# Designing a nanobody against an MpsC domain protein

The target is the Na+-translocating membrane potential-generating system MpsC domain-containing protein from Epulopiscium sp. Nele67-Bin004.

Target sequence: MKRNIKKVSKIVNELTMFLLEHQSTNIKVGVRNFDDKVVITAVAEDIEKMDIAVTNLKKSLSYPRTREIEEYCWELTGESETESGLAIVGSMVDEATIDYDETQLYVQLTRLIKK

Starting nanobody, numbered sequentially along the chain: DVQLVESGGGLVQAGGSLRVSCAASGRTSGSRAMGWFRQAPGKEREFVAAIDRSGDSTYYADSVKGRFTISRDSAKNTVYLQMNSLKPEDTAVYYCAAGALIIRNGIITLNPGGYWGQGTQVTVSS

This is the structural model for those sequences.
């Protein structure tokens, strides 16, 4: 099934859109596939209103991932070509790391793959 | 790099209060989440509390919730842990840490990434 590929692509898209909406001047995104997980990293420079951006990330990413909520969110907006926002990202990841300073935001998202 | 110096530890009777402080210095000292861990003899270091960069959000381990308060003075680059209603079980070396926020299962904690102070001893007598 290719749904996991679409979900990883959606995570990258929504995260990138979020960072661009915060006027970042330089975004580097990496995707690393492992047998048991996908790790997505983003480093963004010159984030406008950093404290607001971090607050929104924390809110969207603070929910436990459950199969029921993940599939519900996917059914609502997962295949939409329009913006779905950070909530769908939060429903598809198991762990997030957020580190930032005055000029740079680092986000790492981990999506576990159940065998 | 960040340098972290704890102070304010000491001996206090059960039911008493104590405030520990962590002064941060270095290039990025004012721009990180900070917090406290503690390690009792023979036990693993455990998370106590964290505060985000702005000071607006705080996070606590269940064992200290309601008794401990973390706060931040950004002008002094200093983080405080006010410990009230102290119990003998709170006896530990308290370590200041700076690092990234980790969100897992809806719980936010701190990943220090190697930025620790040298610790300050808090001893709570019966």
């Amino acid at each position: 099934m290719k749904r996991n590929i679409k979900k990883v692509s959606k995570i990258v898209n929504e995260l990138t859109m979020f960072l661009l909406e915060h006027q970042s001047t330089n975004i580097k995104v990496g995707v690393r596939n492992f047998d048991d997980k996908v790790v997505i990293t983003a480093v963004a420079e010159d984030i406008e209103k950093m404290d607001i951006a971090v607050t929104n990330l924390k809110k969207s990413l603070s929910y436990p991932r459950t199969r029921e909520i993940e599939e519900y969110c996917w059914e609502l907006t997962g295949e939409s070509e329009t913006e779905s926002g950070l909530a769908i990202v939060g429903s598809m990841v198991d762990e997030a790391t957020i580190d930032y300073d005055e000029t740079q935001l680092y986000v790492q998202l981990t999506r576990l793959i159940k065998k | 790099d960040v340098q972290l110096v704890e102070s304010g530890g000491g001996l206090v009777q059960a039911g008493g209060s104590l405030r520990v402080s962590c002064a941060a210095s270095g290039r990025t000292s004012g721009s990180r989440a900070m917090g406290w861990f503690r390690q009792a003899p023979g036990k693993e270091r455990e998370f106590v509390a964290a505060i985000d960069r702005s000071g607006d959000s705080t996070y606590y381990a269940d064992s200290v919730k309601g008794r401990f308060t973390i706060s931040r003075d950004s002008a002094k680059n200093t983080v405080y842990l006010q410990m009230n209603s102290l119990k003998p079980e709170d006896t530990a070396v308290y370590y200041c840490a700076a690092g990234a926020l980790i969100i897992r299962n809806g719980i936010i904690t701190l990943n220090p990434g190697g930025y620790w102070g040298q610790g300050t001893q808090v001893t709570v007598s019966s």

All structures and outcomes here are computed, and none has been confirmed by experiment.

## CDR3 and the surrounding loops

Problem: What do I103E and G106N do to the starting nanobody?

Solution: They bring a large predicted loss, so the start remains the baseline. Binder I103 lies against target K58, L61, S62 and A96, while binder G106 grazes target S62, Y63 and P64. The variant cannot be placed reliably. Burying a charge at 103 or crowding the glycine's position could be responsible.

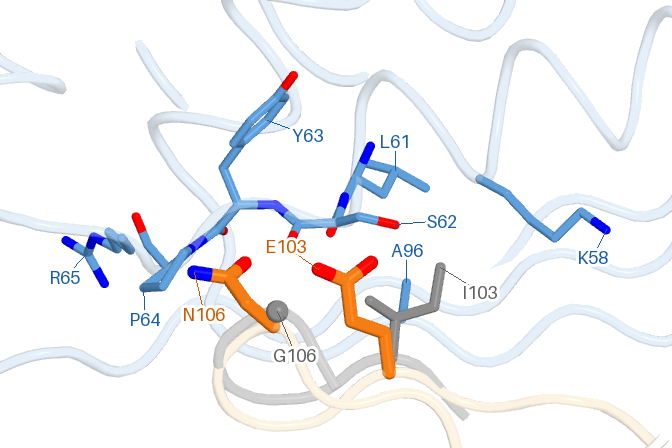
I103E and G106N, laid onto the earlier pose near target K58, L61, S62, P64 and A96, with old side chains gray, new ones orange and target residues blue. Throughout, dashed lines are the polar contacts of just the one model drawn; the text follows the consensus of the predictions, so the two can differ.

Problem: How do S29M in CDR1 and I102L in CDR3 fare?

Solution: The pair is computed to be favorable and becomes the baseline. Binder residue 29 makes no lasting target contact before or after, and L102 rests against target E95 as the isoleucine did. Binder I103 loses touch with target K58. These contacts do not explain the gain.

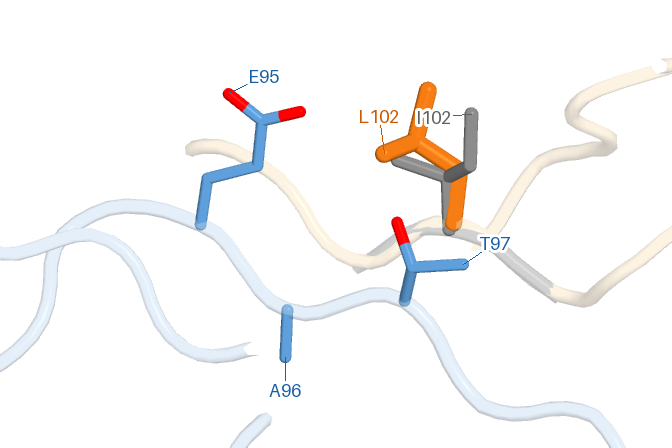
I102L beside target E95, A96 and T97.

Problem: What happens with L101Q in CDR3?

Solution: The variant is predicted to bind worse and is set aside. Like leucine, glutamine touches target K58 and forms a backbone hydrogen bond with target I98. It also adds a hydrogen bond to that lysine, which may not repay the cost of drawing a polar group out of water.

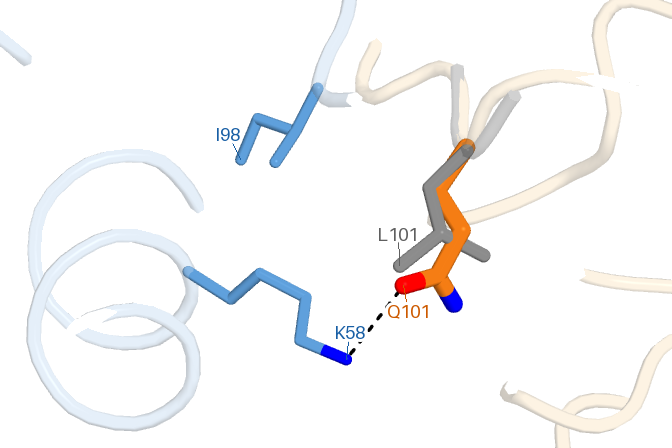
L101Q with target K58 and I98.

Problem: What follows from D52H in CDR2 and G106L in CDR3?

Solution: A much weaker binder is expected, and the baseline stands. Histidine removes the negative charge that pairs binder D52 with target K58, while leucine adds bulk where glycine skims target S62 through P64. No dependable binding geometry emerges, and either change could be the cause.

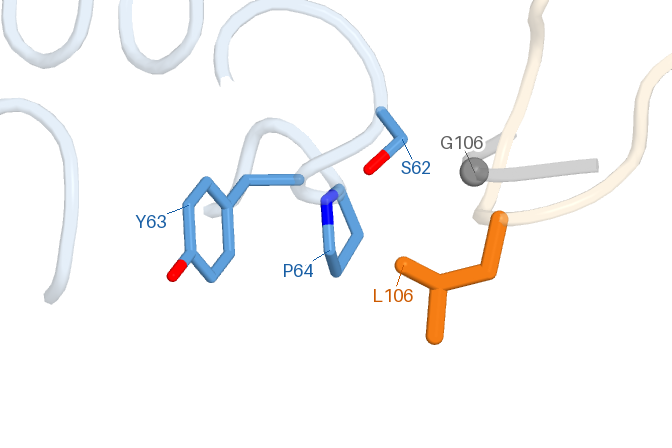
G106L near target S62, Y63 and P64.

## CDR1 and CDR2 around target D99 to E102

Problem: What is the effect of R53Y in CDR2?

Solution: It gives a predicted gain and joins the baseline. Binder R53 lies against target Y100 and D101 and forms a salt bridge with target E102. Tyrosine spreads across these residues and hydrogen-bonds to the glutamate, suggesting that a broad ring suits this spot better than a charge. Binder M29 also reaches target V43 and Y106, and binder G30 gains a backbone hydrogen bond to target D99.

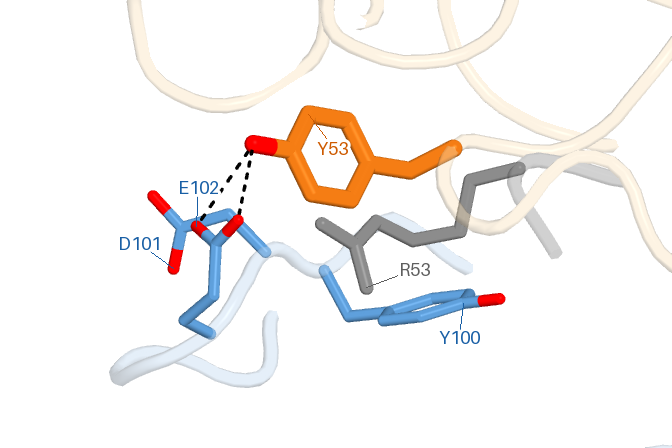
R53Y against target Y100, D101 and E102.

Problem: How does the design respond to M29R and D52S?

Solution: This combination is computed to be strongly unfavorable and is dropped. Binder R29 gives up methionine's contacts with target V43 and Y106 and only brushes target D99 and Q104. Binder S52 loses the salt bridge to target K58 and the hydrogen bond to target Y100. Neighboring binder Y53 and S54 also lose contacts with that tyrosine, so the disturbance appears to spread along CDR2.

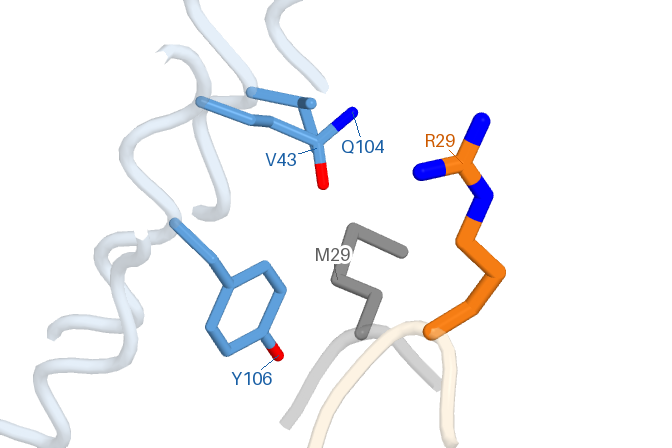
M29R with target V43, Q104 and Y106.

Problem: What comes of D52Y together with L101V?

Solution: The design is predicted to bind far worse, leaving the baseline as it is. Binder Y52 touches target K58 and Y100 but lacks aspartate's salt bridge and hydrogen bond, and binder Y53 and S54 again lose contacts with target Y100. Binder V101 keeps the backbone bond to target I98. That points toward position 52, although the pair cannot be separated.

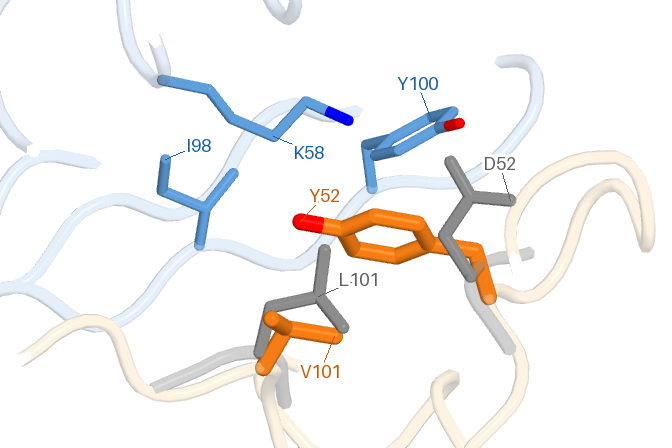
L101V and D52Y near target K58, I98 and Y100.

Problem: What do R32H in CDR1 and I107R in CDR3 bring?

Solution: A stronger binder is expected, and both changes enter the baseline. Binder R32 forms salt bridges with target D99 and D101 and a hydrogen bond to target Q104. Histidine gives these up, but hydrogen-bonds to target D99 and nestles against it, Y100 and D101. A compact ring may fit better here. Binder residue 107 has no persistent target contact in either form, yet an indirect contribution remains possible.

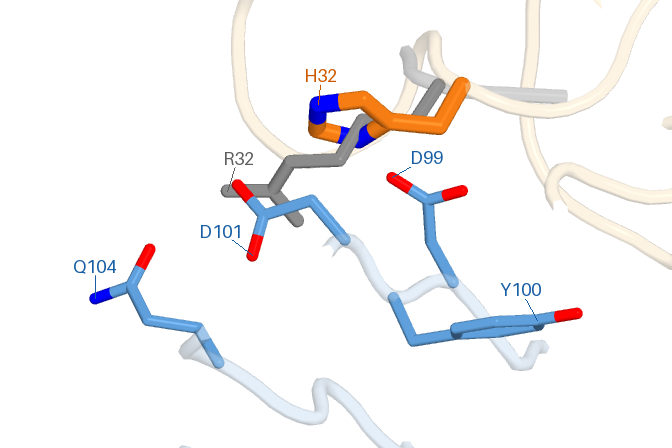
R32H among target D99, Y100, D101 and Q104.

Problem: How does Y53G compare with the baseline?

Solution: The predicted loss is large, so tyrosine stays. Its ring covers target Y100, D101 and E102 and its hydroxyl can bond to the glutamate, whereas glycine only grazes target Y100. Binder S54 also loses its backbone hydrogen bond to that residue. The ring probably both supplies contact surface and steadies CDR2.

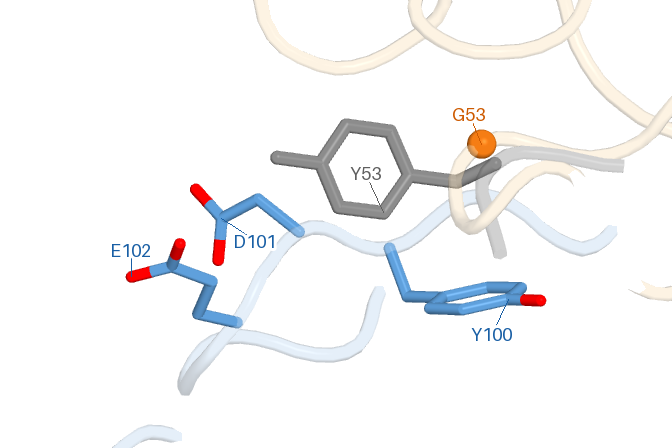
Y53G beside target Y100, D101 and E102.

Problem: Where do G30R and L101M leave the design?

Solution: Predicted binding is about the same, and neither change is kept. Binder R30 trades glycine's backbone bond to target D99 for contact with target Y106, while binder M29 comes away from target D99, Q104 and Y106. Binder M101 preserves the backbone bond to target I98. Gains and losses may cancel.

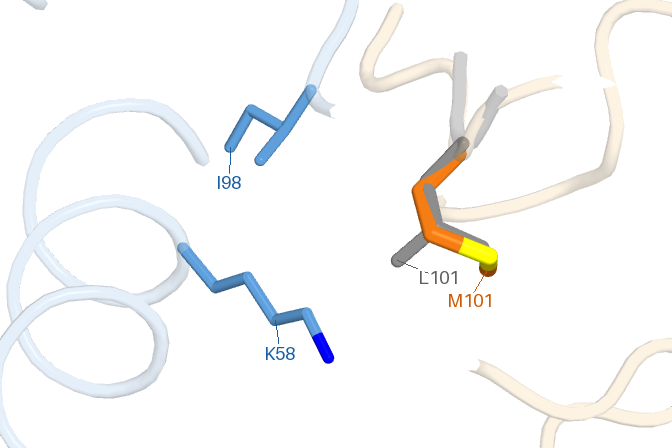
L101M with target K58 and I98.

Problem: What does S54Q do in CDR2?

Solution: The change is computed to be roughly neutral, and the baseline keeps serine. Glutamine retains the backbone hydrogen bond to target Y100 and replaces serine's side-chain bond with close contact. The backbone interaction may matter more here than the choice between these side chains.

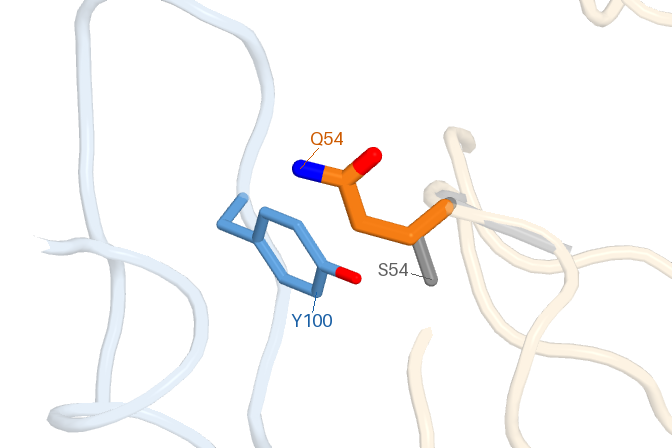
S54Q next to target Y100.

## Around target K58 and the adjacent strand

Problem: What results from Y59F in CDR2 and I108N in CDR3?

Solution: The variant is expected to be a weaker binder and is not adopted. Phenylalanine lacks the hydroxyl with which binder Y59 bonds to target K58, and asparagine loses binder I108's contact with the same lysine. Lysine offers both a charged tip and a hydrocarbon stem, so losing either kind of partner could matter.

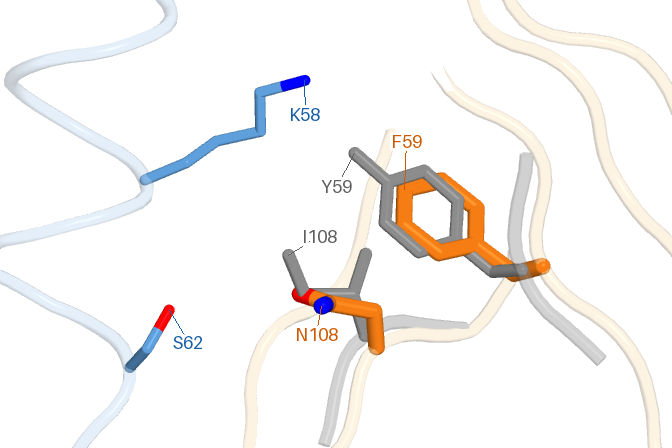
I108N and Y59F near target K58 and S62.

Problem: How do D52E and N105F affect the interface?

Solution: Together they are computed to be highly unfavorable, and the baseline holds. Binder E52 keeps the salt bridge to target K58 and the hydrogen bond to target Y100, but no longer fits snugly against that ring. Binder residue 105 only skims target P64 and D94 in either form, and binder M29 loses its contacts with target D99, Q104 and Y106. The longer acid may shift the loops, or the phenylalanine may be poorly tolerated.

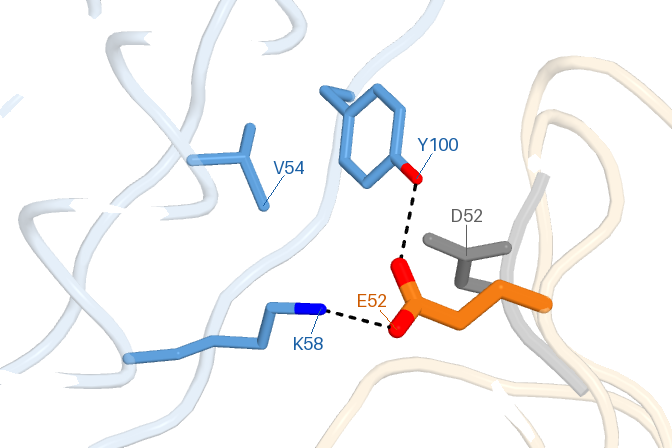
D52E with target V54, K58 and Y100.

Problem: What is the outcome of H32R combined with L101W?

Solution: A large loss is predicted, so both are discarded. Binder R32 regains a salt bridge to target D99 but lacks histidine's fit against target D99, Y100 and D101. Binder W101 keeps the backbone bond to target I98 and leans on target K58, while binder M29 again loses its contacts. The bulky indole may displace the binder, though reversing the histidine could also contribute.

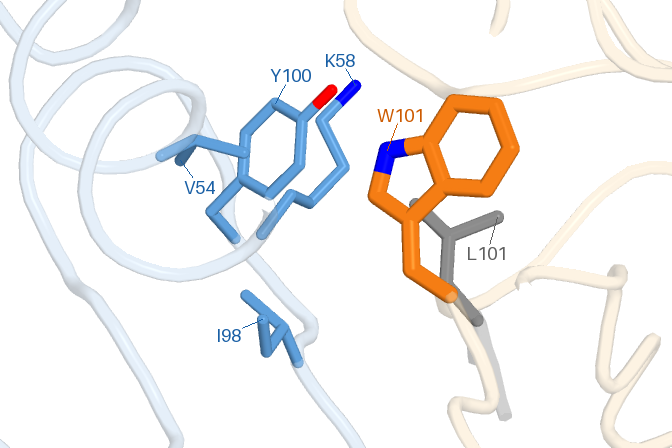
L101W near target V54, K58, I98 and Y100.

Problem: What do A100F and I108L do in CDR3?

Solution: The design is predicted to bind worse, and the baseline is retained. Binder F100 extends alanine's contact with target D99 to target T97 and Y106, while binder L108 keeps only a faint touch on target K58. The added aromatic surface may fit poorly, or may fail to offset the looser hold on the lysine.

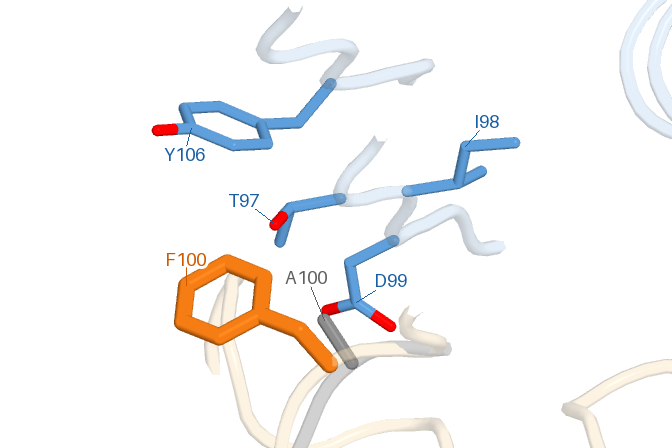
A100F against target T97, I98, D99 and Y106.

## The whole interface

The best design carries S29M, R32H, R53Y, I102L and I107R. It is predicted to bind far better than the start, with a confidently modelled interface.

Final sequence: DVQLVESGGGLVQAGGSLRVSCAASGRTMGSHAMGWFRQAPGKEREFVAAIDYSGDSTYYADSVKGRFTISRDSAKNTVYLQMNSLKPEDTAVYYCAAGALLIRNGRITLNPGGYWGQGTQVTVSS

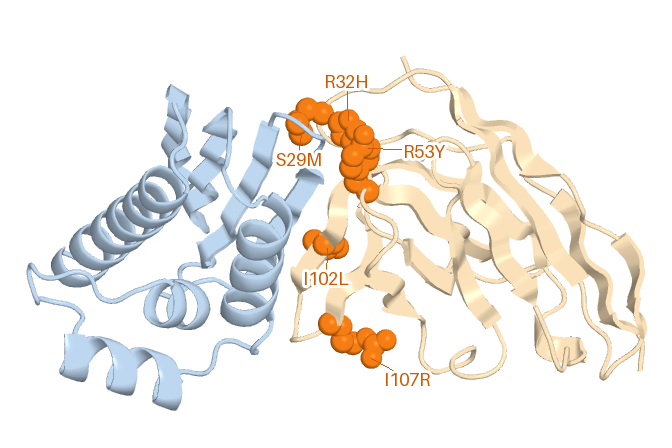
The final complex, with the target pale blue, the binder pale orange and side chains that differ from the start as orange spheres.

Along the target strand, the predictions favor backbone pairing of binder L101 and I103 with target I98 and A96. Binder I103 also supplies a nonpolar side chain against the helix at target L61 and S62, and binder L102 and R104 meet target E95 with close contact and a salt bridge.

Around target D99 to E102, they favor rings over arginines: tyrosine at binder 53 and, less certainly, histidine at 32, with M29 resting on target D99, Q104 and Y106. At target K58, they favor a short acid at binder 52, a hydroxyl at 59 and isoleucine at 108.

The clearest things to avoid are glycine at binder 53 and glutamine at 101. Replacing binder D52 or G106, charging 103, or placing bulky aromatics at 100, 101 or 105 also accompanies predicted losses, though these changes are only seen in pairs.